# Side-chain choices in a minibinder for a GAF domain-containing protein

The target is a GAF domain-containing protein from Hymenobacteraceae: MDNTLTSLQDSAKEEERIAKLYGYNITKEYVKSGTFQHVVGMAAHIFNVPIALINFQDKEHALIDSSIGLDGYDIVDRDVTLCSQAILREEVTVFRNAKEEPCLSNNPFVHGDFGLRFYAGAPIRTLEGYCIGVLGIGDTKPRDFTTEDEDVLEGLAAIIVNELEENKRRTEVG

The starting binder has 68 residues: SEEDRLQMLADGIIRLVKLMPKSKDKAIREDHRQRLVSKVDKIEENMGDNQRLKGQVAYLREKLDKLR

Co-folded model of the target and the binder:
């Protein structure tokens, strides 16, 4: 099916999403400071996983705010996070075994030395409904992930949204 | 709205406390607990007379104290 009309509508919504993202003052300097490292730490600790990260998605880049388990690797570029665009939707995305996922067939973290096998990503969704990023966790071993686990990951994502809203309110008032 | 934001935060913290006891590292668990307590403090400071949030704050205070 041709997406030409949908692509124009998506462009307008994408501009609104990007405007919301930048309204939180999410820039390289802000994200580079690791503002949400405590949330990433909670995720890794609660789920006992070696990999956790927060990425915000602007028009051209994945802006990695905070991460665990990615030391010594280049920041994941857009190609490695190809599923992040498809998973910036309504529900938690779960890849219980990443080697079995068609969208990851060319992913170097799955098929290279890193050996990614499990991934779960909860959308960071604003109060207005814009998905501006993903809180992700990963493991080098396949894992089960229950609906209760998904609820917890969504709870962590909600904390991120609240902190973004608090920071925005303080800046606008001051 | 501010009430919607506080409700989202309270709901999120409630989801988290379900799994917090799984941690074996006492220092990390206490750090996480104190960060969540600080967030509950902010809800309480801004919730006004919202009875739903008042009940959630009371519940969260009890659950977080048990994690000490």
């Amino acid at each position: 099916m041709d997406n030409t009309l949908t692509s124009l509508q998506d462009s307008a919504k994408e501009e609104e999403r990007i405007a919301k993202l930048y309204g939180y003052n999410i820039t390289k300097e802000y994200v580079k400071s690791g503002t949400f490292q405590h949330v990433v730490g909670m995720a890794a600790h609660i789920f006992n996983v070696p990999i956790a990260l927060i990425n915000f998605q602007d028009k051209e880049h994945a802006l990695i705010d905070s991460s665990i388990g990615l030391d010594g690797y280049d920041i994941v570029d857009r190609d490695v996070t190809l599923c992040s665009q498809a998973i910036l939707r309504e529900e938690v995305t779960v890849f219980r075994n990443a080697k079995e996922e068609p969208c990851l067939s060319n992913n170097p973290f799955v098929h290279g030395d890193f050996g990614l096998r499990f991934y779960a990503g909860a959308p960071i969704r604003t109060l207005e409904g814009y998905c501006i990023g993903v809180l992700g966790i990963g493991d080098t071993k396949p894992r089960d992930f229950t609906t209760e686990d998904e609820d917890v990951l969504e709870g962590l994502a909600a904390i991120i949204v609240n902190e973004l809203e608090e920071n925005k309110r303080r800046t606008e008032v001051g | 709205s501010e009430e919607d934001r506080l409700q989202m935060l309270a709901d999120g913290i409630i989801r988290l406390v379900k799994l917090m006891p799984k941690s074996k590292d006492k220092a990390i668990r206490e750090d996480h607990r104190q960060r969540l307590v600080s967030k509950v403090d902010k809800i309480e400071e801004n919730m006004g007379d919202n009875q739903r949030l008042k009940g959630q704050v009371a519940y969260l205070r009890e659950k977080l104290d048990k994690l000490r």

The site is mostly helical. The target offers nonpolar side chains, including M42, I46, V152, L156 and I159, alongside H38, H45 and acidic residues such as E154, E163 and E166. The binder meets them with its first two helices and the connecting loop.

All structures and outcomes here come from a predictive model rather than measurement, and real binding may differ. Each mutant is compared with the parent sequence, meaning the best design up to that point.

1. What happens when G12T adds a side chain to the binder's first helix? The substitution is predicted to weaken binding greatly. G12 lightly brushes target G155 and A158, and the threonine mutant cannot be placed reliably on the target. The helices probably approach too closely here to admit a branched side chain, and glycine stays.

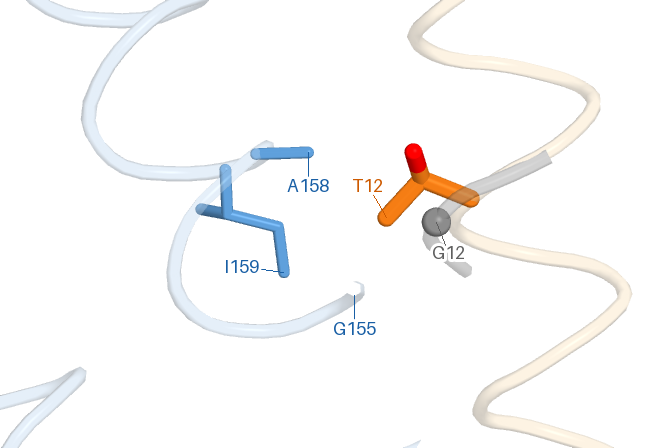
G12T is shown near target G155, A158 and I159, with the old residue in gray, the new one in orange and target residues in blue. Only one of the repeated predictions is pictured each time, with dashes for its possible hydrogen bonds; the text follows the consensus of the predictions, so the two can differ.

2. Does it matter if D4A removes a negative charge from the first helix? Predicted binding is about the same. D4 has no consistent partner on the target, and alanine only grazes target L127. Little seems to be at stake here, and the parent sequence keeps D4.

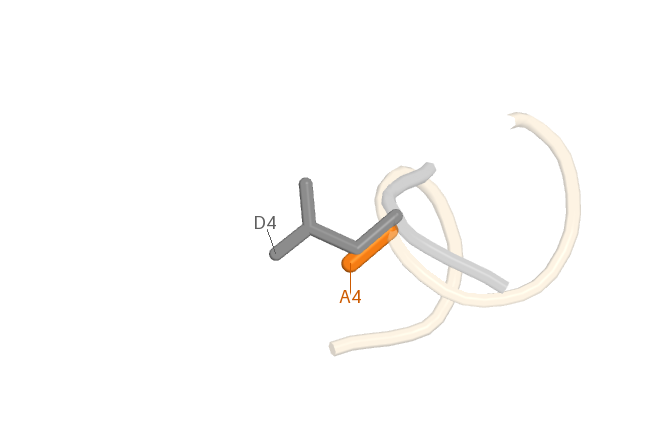
D4A is shown with no target residue close enough to be drawn.

3. How does H32I fare in the binder's second helix? It makes little difference to predicted binding. H32 rests against target M42 and H45, while isoleucine keeps only M42. Binder M20 also loses target I46, and binder R35 loses target H38 and M42. The contacts do not explain why these losses cost so little. H32 is retained.

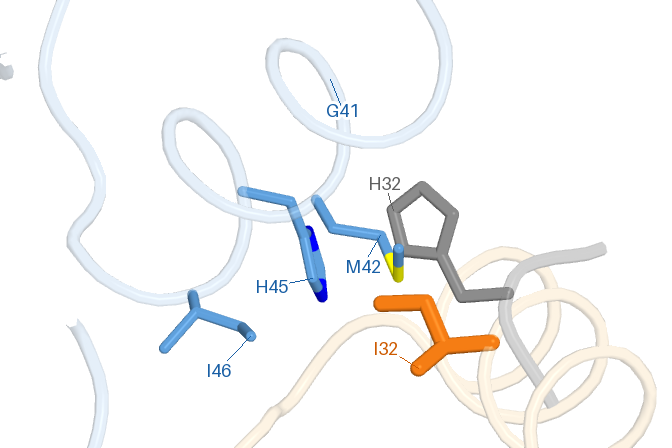
H32I is shown with target G41, M42, H45 and I46.

4. What does L9I, an exchange of isomers in the first helix, do? It is predicted to weaken binding. L9 lies against target N162, whereas the mutant has no dependable modelled position. Isoleucine is just as nonpolar but branches next to the backbone, which may suit this helical spot less well. Leucine stays.

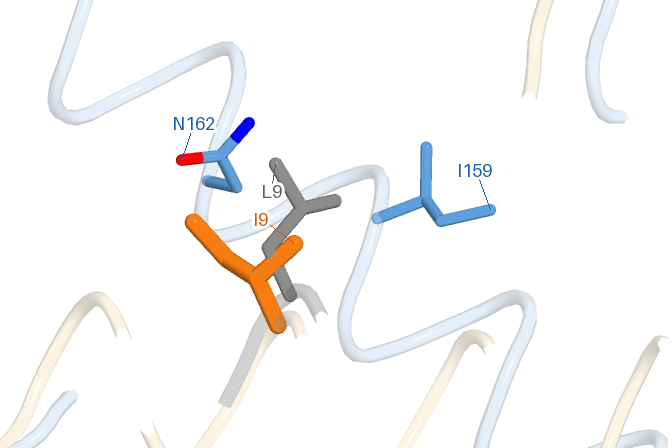
L9I is shown beside target I159 and N162.

5. What follows when R15I trades a charge in the first helix for a nonpolar group? Much weaker binding is predicted. R15 lies along target D151 and G155 and forms a salt bridge with E154, while the mutant yields no trustworthy complex. Arginine's reach and charge probably suit this acidic edge better than a short, branched side chain, and R15 remains.

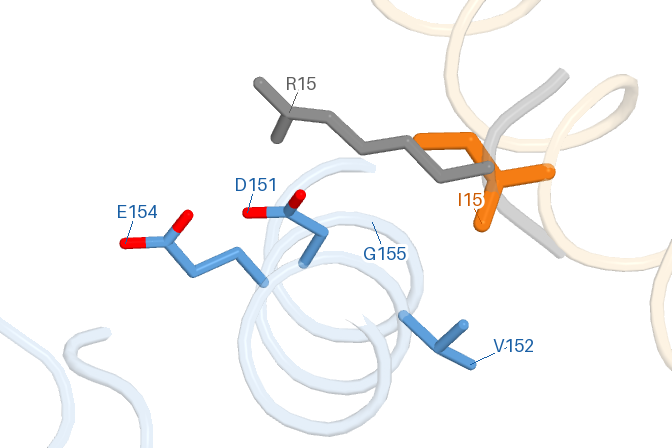
R15I is shown with target D151, V152, E154 and G155.

6. How does the first helix take an aromatic ring through M8Y? Modelled binding is essentially unchanged. Both side chains touch target L127, A158 and V161, and tyrosine adds a hydrogen bond to the backbone of target R125. That bond may merely replace one with water. The parent sequence keeps M8.

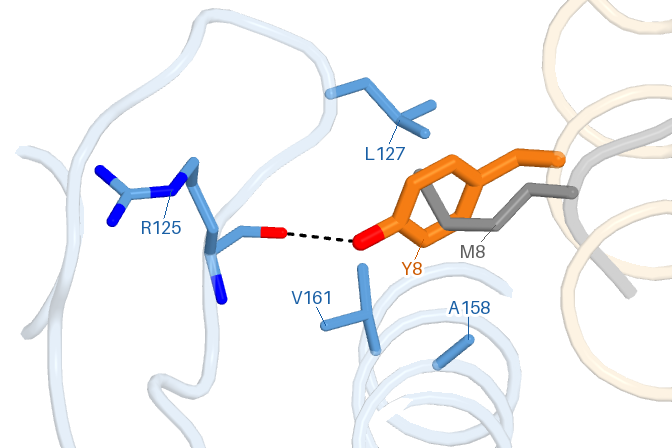
M8Y is shown among target R125, L127, A158 and V161.

7. What if R35S shortens a side chain in the second helix? The mutant is expected to bind about as well as the parent sequence. R35 leans on target H38 and M42, which serine only skims, and binder M20 loses contact with target I46. These contacts appear to contribute little, and the substitution is not carried forward.

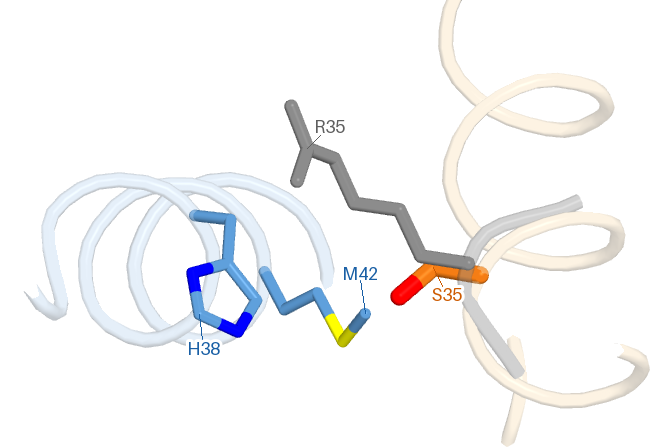
R35S is shown near target H38 and M42.

8. What is the effect of L36P, one position further along? It is predicted to weaken binding severely. L36 sits against target M42, and the mutant finds no reliable placement. Proline lacks the backbone hydrogen needed for helical hydrogen bonding, so it may distort the second helix as well as remove a nonpolar contact. L36 stays.

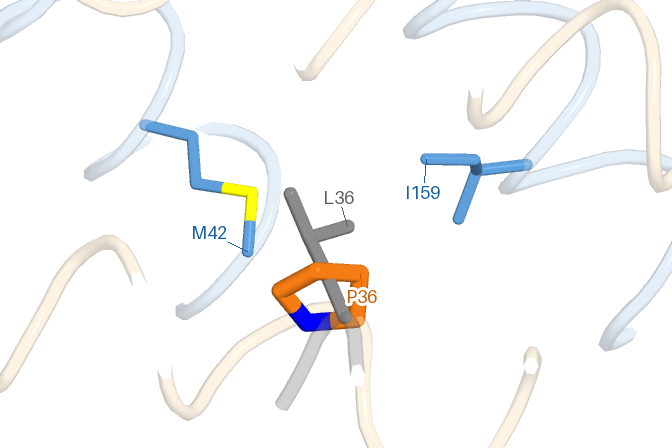
L36P is laid onto the earlier design's pose, beside target M42 and I159.

9. What does S23V do in the binder's connecting loop? It is predicted to strengthen binding greatly. Serine touches target H45 and hydrogen-bonds to it. Valine gives up that bond but contacts both H45 and I46, and covering this nonpolar surface plausibly drives the gain. Elsewhere, binder H32 gains a hydrogen bond to target H45, binder L19 reaches target D149, and binder R35 loses target M42. This mutant becomes the parent sequence.

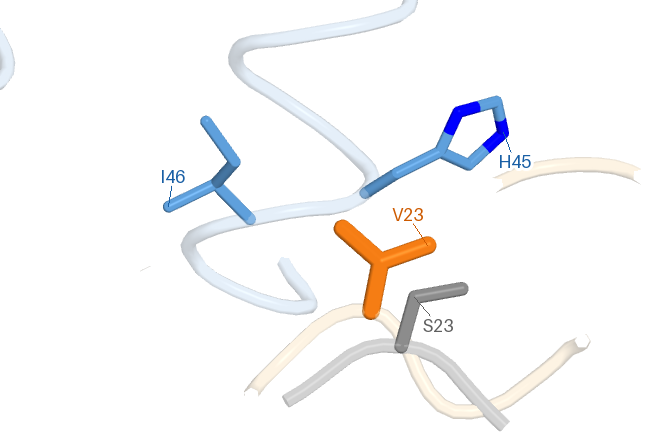
S23V is shown with target H45 and I46.

10. How does R15T, a small polar replacement in the first helix, compare? Predicted binding weakens. Threonine touches target D151 and V152 but lacks arginine's contact with G155 and salt bridge to E154. Binder M8 gains target A158, while binder L19 exchanges target E148 and D149 for I46. As with isoleucine, lost reach and charge may be responsible, so R15 is kept.

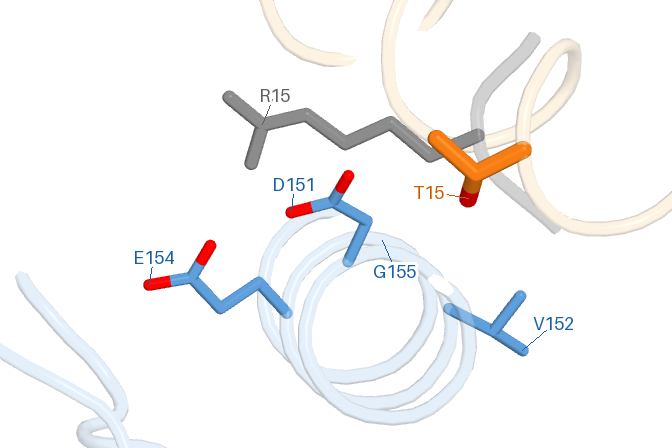
R15T is shown beside target D151, V152, E154 and G155.

11. Does adding a carbon to the loop with V23I change anything? Binding is predicted to hold steady. Isoleucine meets target H45 and I46 just as valine does, while binder L19 loses target D149 and binder M20 loses target I46. Valine seems large enough for this patch and remains in place.

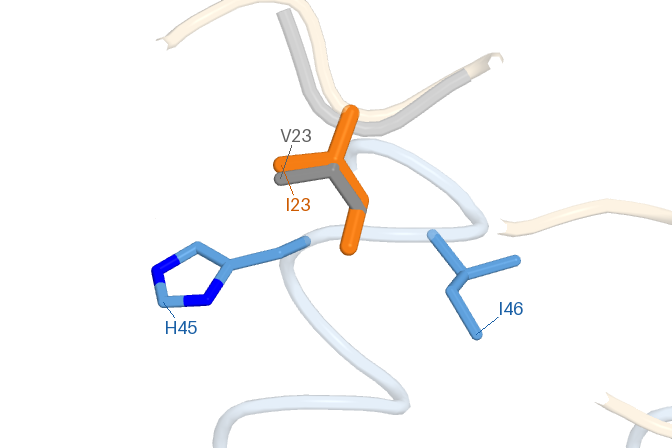
V23I is shown near target H45 and I46.

12. What comes of removing a carbon from the first helix with L16V? The substitution is predicted to strengthen binding. In the parent sequence, L16 contacts target L156 and I159. Valine contacts G155 and L156, and binder I13 now reaches target I159. The smaller side chain may let the helix settle more snugly. This mutant, which also carries V23, becomes the parent sequence.

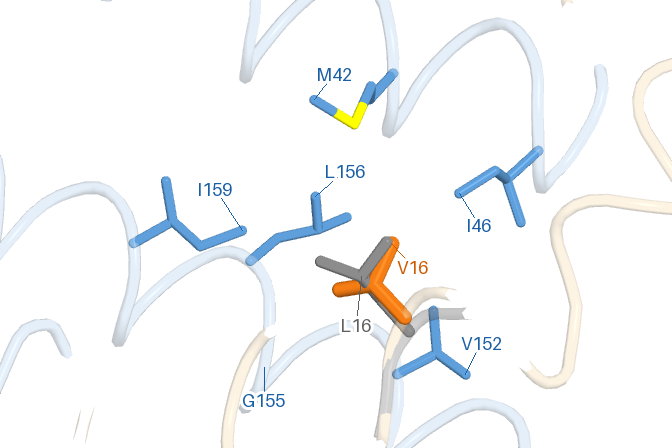
L16V is shown among target M42, I46, V152, G155, L156 and I159.

13. What happens when L9A trims another leucine in that helix? There is no appreciable change in predicted binding. L9 now touches target I159 and N162, and alanine keeps only N162. Leucine's bulk seems dispensable, which suggests that isoleucine's difficulty is one of shape. The parent sequence retains L9.

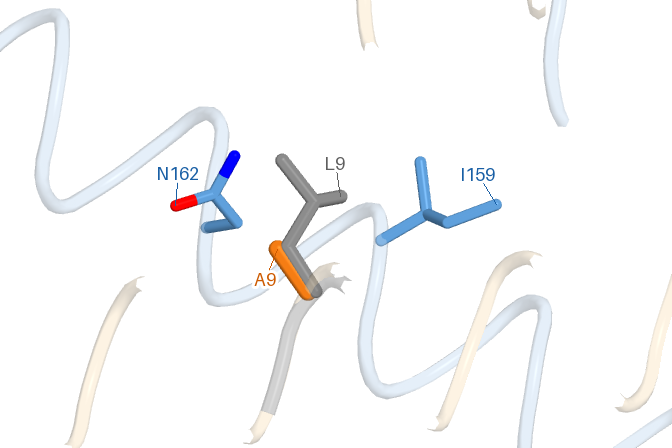
L9A is shown with target I159 and N162.

14. How does the second helix respond to the nonpolar ring of H32F? Expected binding stays level. H32 contacts target G41, M42 and H45, with a hydrogen bond to H45. Phenylalanine instead meets target H38, V39, M42, L156 and I159. Binder R5, L19 and V23 gain target L127, I46 and M42, respectively, while binder M20 loses target I46 and binder L36 loses target M42. Gains and losses may cancel, and H32 stays.

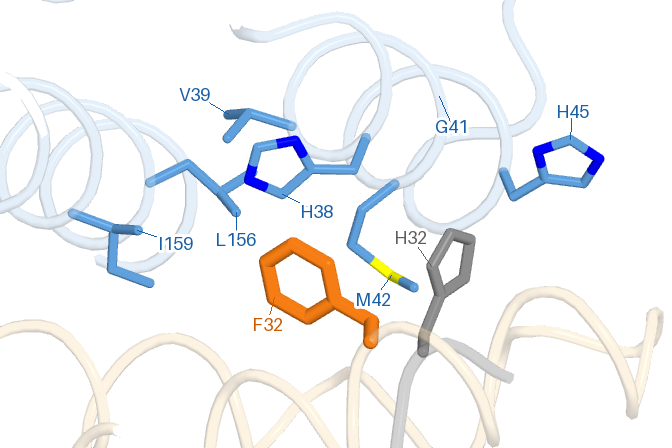
H32F is shown among target H38, V39, G41, M42, H45, L156 and I159.

15. What does L9R do by bringing a positive charge to the first helix? It is predicted to weaken binding sharply. Leucine rests against target I159 and N162, but the arginine mutant cannot be positioned with confidence. Although target E163 and E166 are nearby, a long, charged side chain is probably hard to accommodate between the helices. L9 is kept.

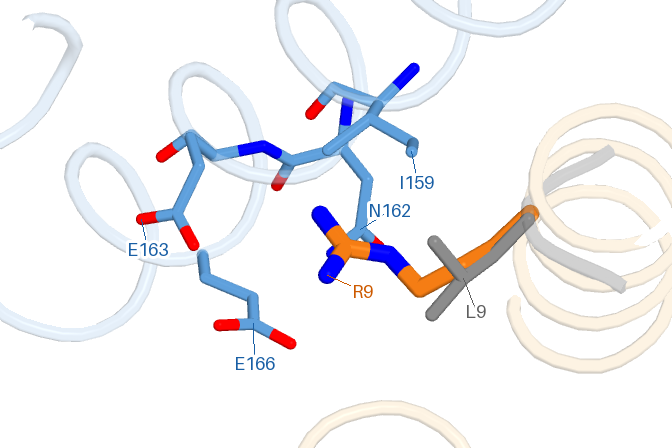
L9R is laid onto the earlier design's pose, near target I159, N162, E163 and E166.

The best design of the series carries S23V and L16V and is predicted to bind far more strongly than the starting binder: SEEDRLQMLADGIIRVVKLMPKVKDKAIREDHRQRLVSKVDKIEENMGDNQRLKGQVAYLREKLDKLR

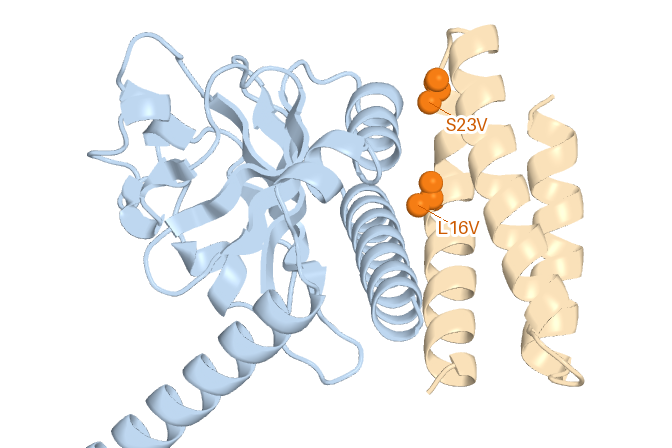
The whole final complex is shown with the target in pale blue, the binder in pale orange and the side chains changed by L16V and S23V as orange spheres.

What does this target want from a binder? The predictions favor compact nonpolar side chains against its nonpolar surface: valine or isoleucine at binder position 23, over target H45 and I46, and valine at position 16, against target G155 and L156. They also favor keeping glycine at binder position 12, arginine at 15 beside the target's acidic edge, and leucine at 36 against target M42. Binder position 9 accepts leucine or alanine, while positions 4, 8, 32 and 35 tolerate the replacements tried. In the final model, binder E2, R5, K22 and K39 form salt bridges with target R169, E166, D149 and E163, respectively, though no mutant tests their worth.

The predictions argue against threonine at binder position 12, isoleucine or arginine at 9, isoleucine or threonine at 15, and proline at 36. Overall, they favor a side chain whose shape and chemistry fit its place over one that simply adds contacts.